Designing a minibinder against a pentapeptide repeat-containing protein

The target is a pentapeptide repeat-containing protein: MVIEAPRPPKLSLGDLVQGFLGDIGSEDFLEGMEFIDLDLAEADATQATFLDCRWANVNFGYADVPVDLTGARFSGTEITDCRADTWTMFRGNLLHTEISGTRIGAGVVYDSVWEKVRFTNCRISYLNLRGSKLTDVEFRDCKIDEIDLDRAKVSRVAFTGSSVGVFQCEGATLGNVDIRGLEPHRISGVHSLSGATIDDTQLMLFAELFASELGITVE

The starting binder is: MPGTITVERLERLVDNPEGFADLSDDELLHAKVLAAAAYFAGKPIGSPEEYFEAMDRERERLERRRR

The two are predicted to dock like this:
């Protein structure tokens, strides 16, 4: 059986106009801009749209001075070498977007819609995607301490060369979800793992994880 | 505010992990956000060992509620 791989994002960034902190505000529509070497502390970018943009070396928020991206949308956009203590973007959208070399403490991205998204060489401690819809999403060479897909609808997702410590998927619907190579130390939502793919080298690890979640003692 | 906790309360919970069982599901999710953000910012709340113990306690509570 051949699992369907996620389809990659397609970006066609042309000539970009330099963007500044003052250009970013709630409900703004920003297209064809590049934001470089910025610190967005305290910015209100709620429901903003960033179409065909590039972000490089940008701080998207501190734990004590967060940036609000609630309902925001990144489309056709490249995000490189950025960081956020907290990335607050629930009910937001990612479409045809690449994120690389980026470090995120907590991604608060529940009830979001992601389509054709690739994370490459990223570090994420906690990624809250509860209730979200993910289609064609790849994590490549990433380290994720905990991913929460509870109640999510997930189609064609892979974790290539990546690690996930805690995998939560209670109530999720999974289709073509490739978790081969992952060695989580905890899985939650075992009944919802229908549609995930593991390889035979993972079988013993996953047996132990299943027994643990089911309360079955192994001696 | 409903569904949120303060950093101060989270600090007390790390020192007294039995209290994690009293958090609502939304409060627990917020605690995870605060803890992950603080750890990443280089200002962890509590020790790493206490942090992992708190997460184990949270998982046990959620598993009981699913039953």
């Amino acid at each position: 059986m051949v699992i369907e791989a996620p389809r990659p994002p397609k970006l066609s960034l042309g000539d970009l106009v330099q963007g500044f902190l003052g250009d970013i505000g709630s409900e703004d529509f920003l297209e064809g801009m590049e934001f470089i070497d910025l610190d967005l502390a305290e910015a209100d970018a709620t429901q903003a749209t960033f179409l065909d943009c590039r972000w490089a070396n940008v701080n998207f928020g501190y734990a004590d001075v967060p940036v609000d991206l609630t309902g925001a949308r990144f489309s056709g956009t490249e995000i490189t070498d950025c960081r956020a203590d907290t990335w607050t973007m629930f009910r937001g959208n990612l479409l045809h977007t690449e994120i690389s070399g980026t470090r995120i403490g907590a991604g608060v991205v529940y009830d979001s819609v992601w389509e054709k998204v690739r994370f490459t060489n990223c570090r994420i401690s906690y990624l809250n995607l509860r209730g979200s819809k993910l289609t064609d999403v790849e994590f490549r060479d990433c380290k994720i301490d905990e991913i929460d897909l509870d109640r999510a609808k997930v189609s064609r997702v892979a974790f290539t060369g990546s690690s996930v410590g805690v995998f939560q998927c209670e109530g999720a619907t999974l289709g073509n979800v490739d978790i081969r190579g992952l060695e989580p130390h905890r899985i939650s939502g075992v009944h919802s793992l229908s549609g995930a793919t593991i390889d035979d080298t993972q079988l013993m690890l996953f047996a132990e994880l299943f027994a643990s979640e089911l309360g079955i003692t192994v001696e | 505010m409903p569904g949120t906790i303060t950093v101060e309360r989270l600090e007390r919970l790390v020192d007294n992990p039995e209290g994690f069982a009293d958090l609502s599901d939304d409060e627990l999710l917020h605690a995870k956000v605060l803890a992950a953000a603080a750890y990443f910012a280089g200002k962890p709340i509590g020790s790493p060992e206490e942090y992992f113990e708190a997460m184990d306690r949270e998982r046990e509570r959620l598993e009981r509620r699913r039953r």

All structures and outcomes here are computed rather than measured, so every statement about binding is a prediction.

1. What happens when the starting binder, our first reference, takes F40→A + L62→A? The modelled interaction gets stronger. On binder helix 3, F40 lies against target R103, I104 and G105, whereas A40 makes a backbone hydrogen bond to R103. Binder position 62, on helix 4, has no lasting contact either way. Removing the ring may let the backbone approach more closely, though neither swap is tested alone. This candidate becomes the reference.

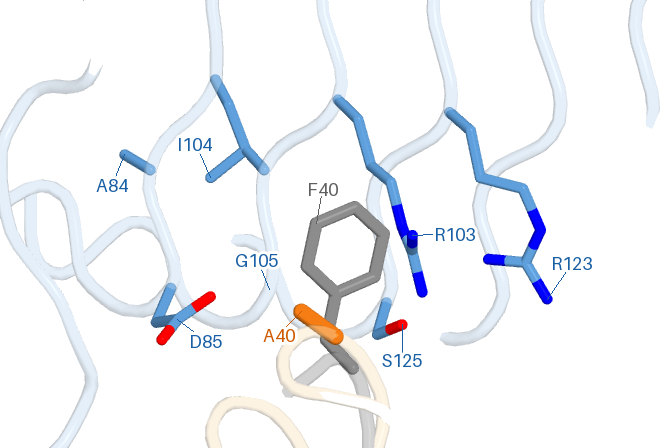
F40→A is shown with the old side chain in gray, the new one in orange and target residues, including R103, I104 and G105, in blue. Dashes in these pictures mark polar contacts in a single prediction; some don't hold up in repeat predictions, and the text doesn't count them.

2. How does the binder fare with L29→W + P48→Y? This pair is expected to reduce affinity. On helix 3, L29 rests against target R130, but W29 only grazes R130 and Y126. On helix 4, Y48 packs against target S125 and D145 and hydrogen-bonds to the S125 backbone, where proline hardly touches. Yet binder F52 loses its contact with target Y126, so the new rings may cost more packing than they add. The reference stands.

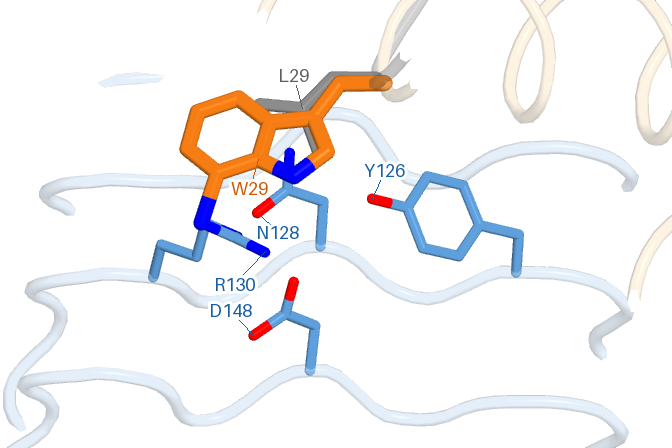
L29→W is seen beside target Y126, N128, R130 and D148.

3. What about A40→V + P48→V + E53→R? The modelled interaction gets weaker, and the swaps are dropped. Binder V40 touches target R103 and G105 but lacks alanine's backbone hydrogen bond, while V48 finds no steady partner. Binder R53 adds a hydrogen bond to target H185, but F52 comes away from target Y126 and E146. Those losses plausibly outweigh the new bond.

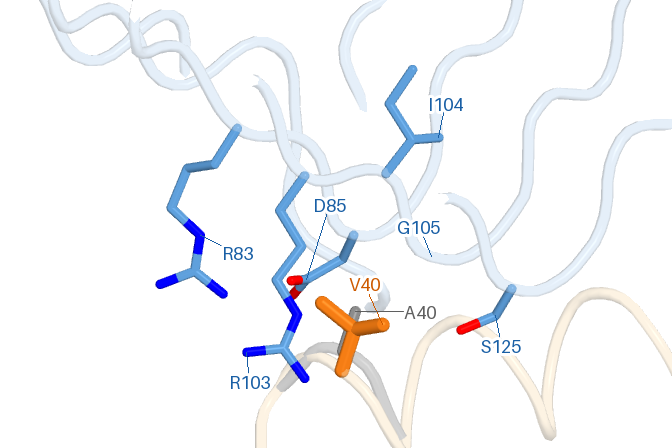
A40→V appears with target D85, R103, I104 and G105.

4. Suppose helix 3 carries K32→M + A37→S: what follows? Predicted affinity falls sharply. Binder K32 lies along target Y126, forms a salt bridge with E146 and hydrogen-bonds to Q168. Uncharged methionine can replace neither polar link, and merely brushes target Y110 as the binder adopts a different pose. Binder S37 also gives up alanine's packing against target D85. Losing the charge may remove an anchor, although the serine could contribute. Neither swap is kept.

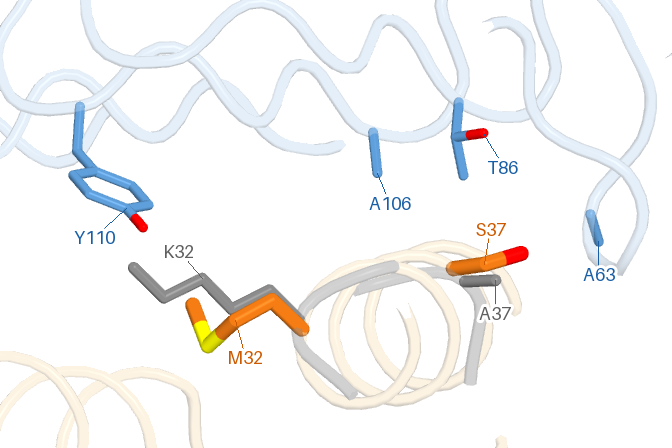
K32→M + A37→S is drawn near target A63, T86, A106 and Y110, with the old binder laid onto the new pose.

5. Where does E18→P + A40→L + D56→E lead? It leads to a much weaker modelled interaction, leaving the reference in place. Binder D56 forms a salt bridge with target R186, and the longer E56 keeps the contact but loses the bridge. Binder L40 covers target R103, I104 and G105, with its backbone hydrogen bond going to R83 instead of R103. Binder position 18 has no steady target contact, though proline could strain helix 2.

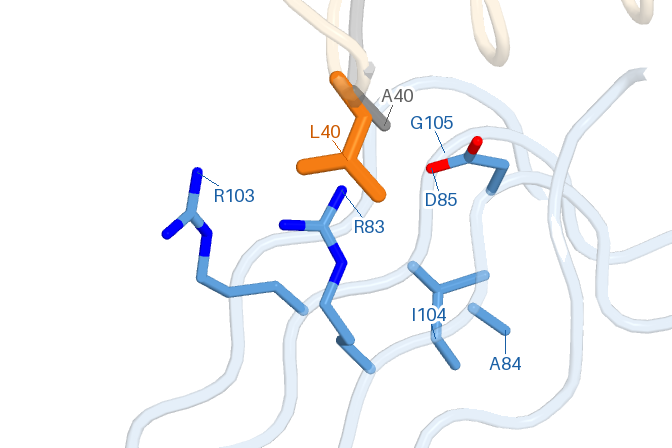
A40→L is viewed among target R83, R103, I104 and G105.

6. What would you expect from V33→D + A37→R? These swaps are expected to reduce affinity greatly. Binder V33 sits on a hydrophobic patch formed by target A106, V108 and Y126, and binder A37 lies against target D85. The candidate cannot be placed reliably, so there is no evidence that its arginine pairs with D85. Burying aspartate on a nonpolar patch is one likely cost. We keep the reference.

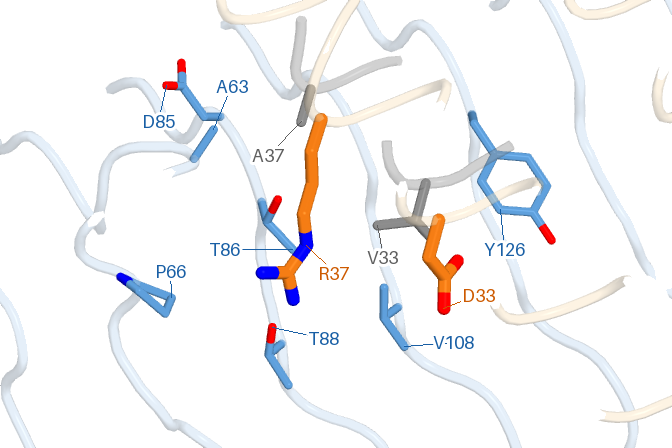
V33→D + A37→R is shown with target A63, D85, V108 and Y126.

7. Which way does L29→Y + A41→L + D56→A move the design? The modelled interaction gets far weaker. In the reference, binder L29 meets target R130, A41 skims target D85, and D56 pairs with target R186. Alanine cannot make that salt bridge, and the two larger side chains may crowd helix 3. With no dependable pose for the candidate, these remain inferences, and it is set aside.

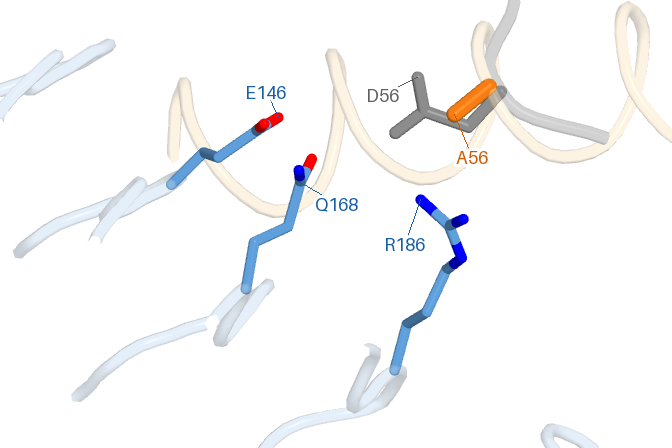
D56→A is shown near target E146, Q168 and R186, with the candidate laid onto the earlier design's pose.

8. And if the swaps are G3→A + V33→R? A large loss of affinity is predicted, so neither is retained. Binder G3 lies in a loop without steady target contact, which makes V33 the likelier source of the loss. No trustworthy arrangement emerges, but a long, charged arginine seems poorly suited to the patch that valine covers on target A106, V108 and Y126.

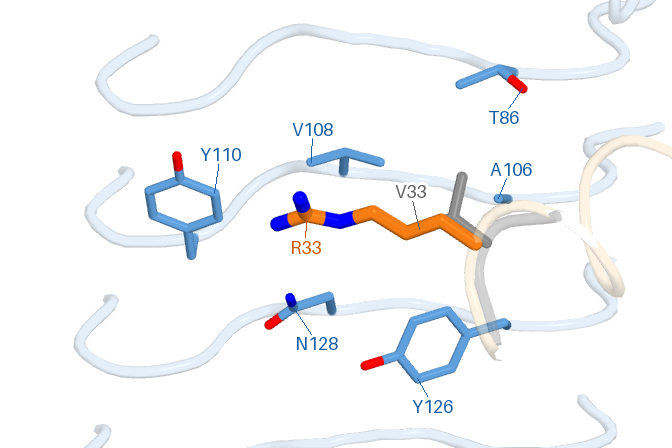
V33→R is drawn against target A106, V108 and Y126, with the candidate overlaid on the earlier design's pose.

9. How does V33→R + E53→M compare with the reference? Its modelled interaction is far weaker, and it is discarded. Again the binder has no reliable placement. Methionine replaces the glutamate that lies against target H185, which may matter. Still, arginine at binder position 33 now fares badly with two different companions, and aspartate does too, suggesting that this site resists either charge.

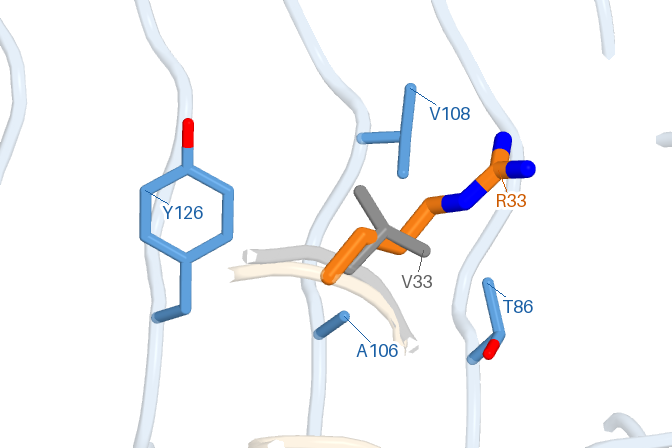
V33→R appears beside target T86, A106, V108 and Y126.

10. What does K32→V + Y39→W do? It is expected to reduce affinity severely. Valine has neither the reach nor the charge with which binder K32 engages target E146 and Q168. Binder Y39 only skirts target R103, R123 and S125, and where the tryptophan would lie is unclear because the candidate's pose is uncertain. The result fits a need for positive charge at position 32, and the reference is unchanged.

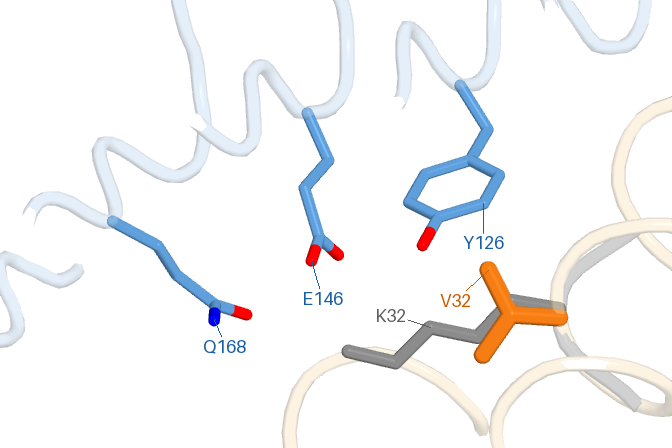
K32→V is seen with target Y126, E146 and Q168, the candidate being laid onto the earlier design's pose.

11. What comes of L29→I + P44→L + P48→L? Together they are expected to enhance affinity. Binder I29 keeps the packing against target R130, loop position 44 still has no steady contact, and L48 touches target S125 and D145 as lightly as proline does. Binder E49 no longer sits close to target D145, which may ease repulsion between the two acids. Otherwise the contacts explain little of the gain. All three swaps enter the reference.

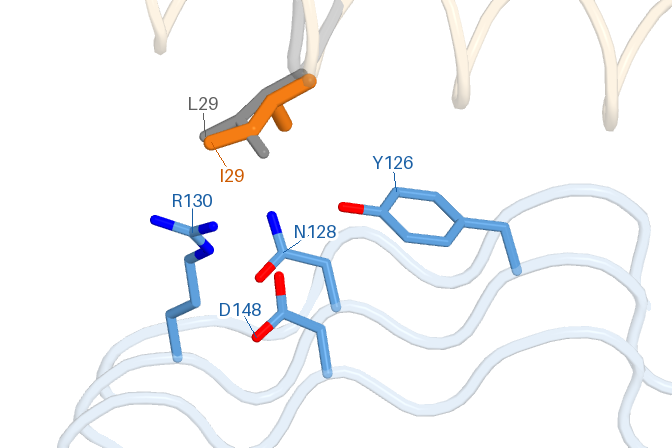
L29→I is shown next to target Y126, N128, R130 and D148.

12. How does the interface respond to K32→R + D56→W? The modelled interaction gets stronger, and both swaps are carried forward. Binder R32 preserves the packing on target Y126 and the salt bridge with E146. Binder W56 gives up the bridge to target R186, but spreads across E146, V166, Q168, R186 and S188. It also hydrogen-bonds to target E146, where aspartate places a like charge. Broader packing and less repulsion probably help, though the arginine's share cannot be separated.

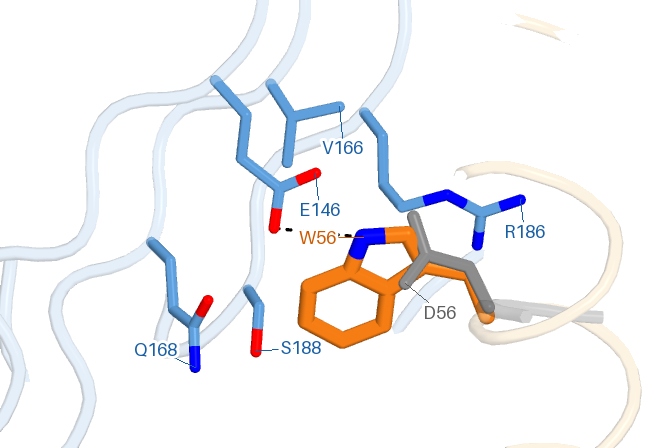
D56→W is viewed with target E146, V166, Q168, R186 and S188.

13. What is your guess for A36→V + L48→F? Predicted affinity drops steeply. In the current reference, binder A36 fits against target G105 and A106, and L48 now packs against target S125 and D145. Alanine facing glycine allows a very close approach, which a branched valine could obstruct, and the phenylalanine ring may also fit poorly. The candidate yields no credible pose to distinguish these ideas, and we leave it behind.

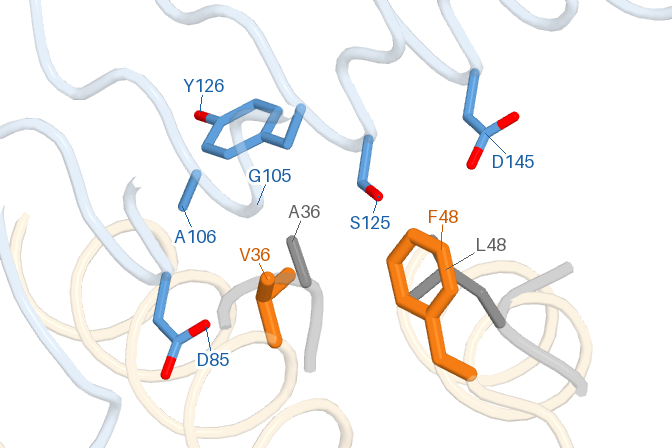
A36→V + L48→F appears with target G105, A106, S125 and D145.

14. What results from A37→V + A40→V? The modelled interaction becomes much weaker. Binder V37 retains alanine's partners, target A63 and D85, while V40 trades the backbone hydrogen bond for packing on target D85, R103 and G105. Despite some new contacts elsewhere, binder V33 loses target V108, and W56 no longer packs against target E146. The added bulk may shift helix 3 enough to disturb both sites. The reference holds.

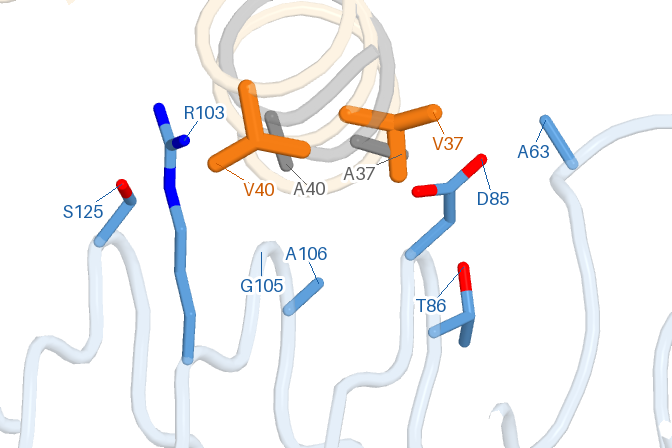
A37→V + A40→V is drawn among target A63, D85, R103 and G105.

15. Where does V33→I + A37→G leave us? Predicted affinity is about the same. Binder I33 covers target A106, V108 and Y126 just as valine does, consistent with a site that accepts branched hydrophobic side chains. Binder G37 has only faint contact with target A63, D85, T86 and A106. The swaps could each be neutral or could offset one another, and neither is adopted.

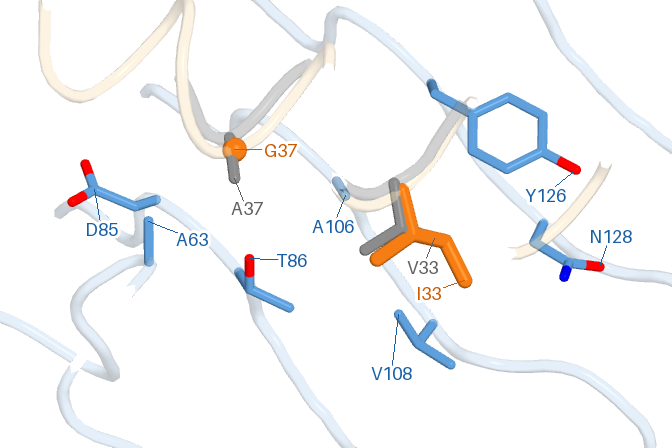
V33→I + A37→G is shown beside target A63, D85, A106, V108 and Y126.

16. What happens with R32→N + E49→R? This candidate is expected to reduce affinity greatly. The binder takes a different pose, with N32 meeting target F90 and hydrogen-bonding to Y110, in place of arginine's contacts with Y126 and E146. Binder R49, replacing a glutamate that grazes target H185, takes over the salt bridge to target E146 and bonds to Q168, but lies near the positive R130 and R186. Supplying the charge from helix 4 appears to be a poor substitute, and the reference remains.

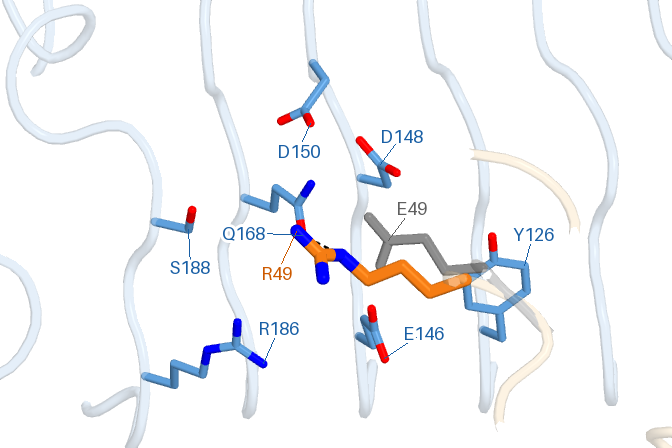
E49→R is seen near target E146, Q168 and R186, with the old binder laid onto the new pose.

The best design overall is candidate 12, whose modelled interaction is far stronger than that of the starting binder. It carries L29→I + K32→R + F40→A + P44→L + P48→L + D56→W + L62→A.

Its sequence is: MPGTITVERLERLVDNPEGFADLSDDELIHARVLAAAAYAAGKLIGSLEEYFEAMWRERERAERRRR

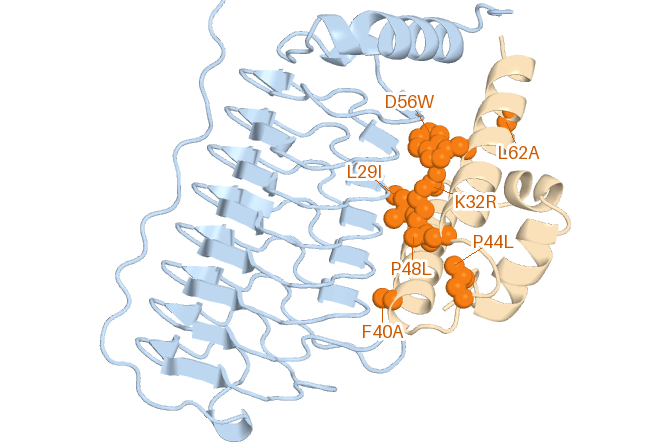
The whole final complex is shown with the target in pale blue, the binder in pale orange and side chains that differ from the start as orange spheres.

So what does this target want from a binder? On helix 3, the predictions favor a long, positive side chain at position 32, lysine or arginine, to lie along target Y126 and pair with E146. Binder position 33 suits valine or isoleucine against target A106, V108 and Y126, and position 29 suits leucine or isoleucine against target R130. Small residues are favored at binder positions 36, 37 and 40, where alanines sit close to target A63, D85, R103, G105 and A106.

On helix 4, the predictions favor tryptophan at position 56, spanning the target strands from E146 to S188. It is supported by binder L48 against target S125 and D145, binder F52 against target E146, and binder E53 and E60 in salt bridges with target R186.

The predictions argue against a charge at binder position 33, a neutral residue at 32, aromatic rings at 29 or 48, and extra bulk at 36, 37 or 40. Because every candidate combines swaps, these preferences are inferences, best supported where the pattern repeats, as it does at positions 32, 33 and 40.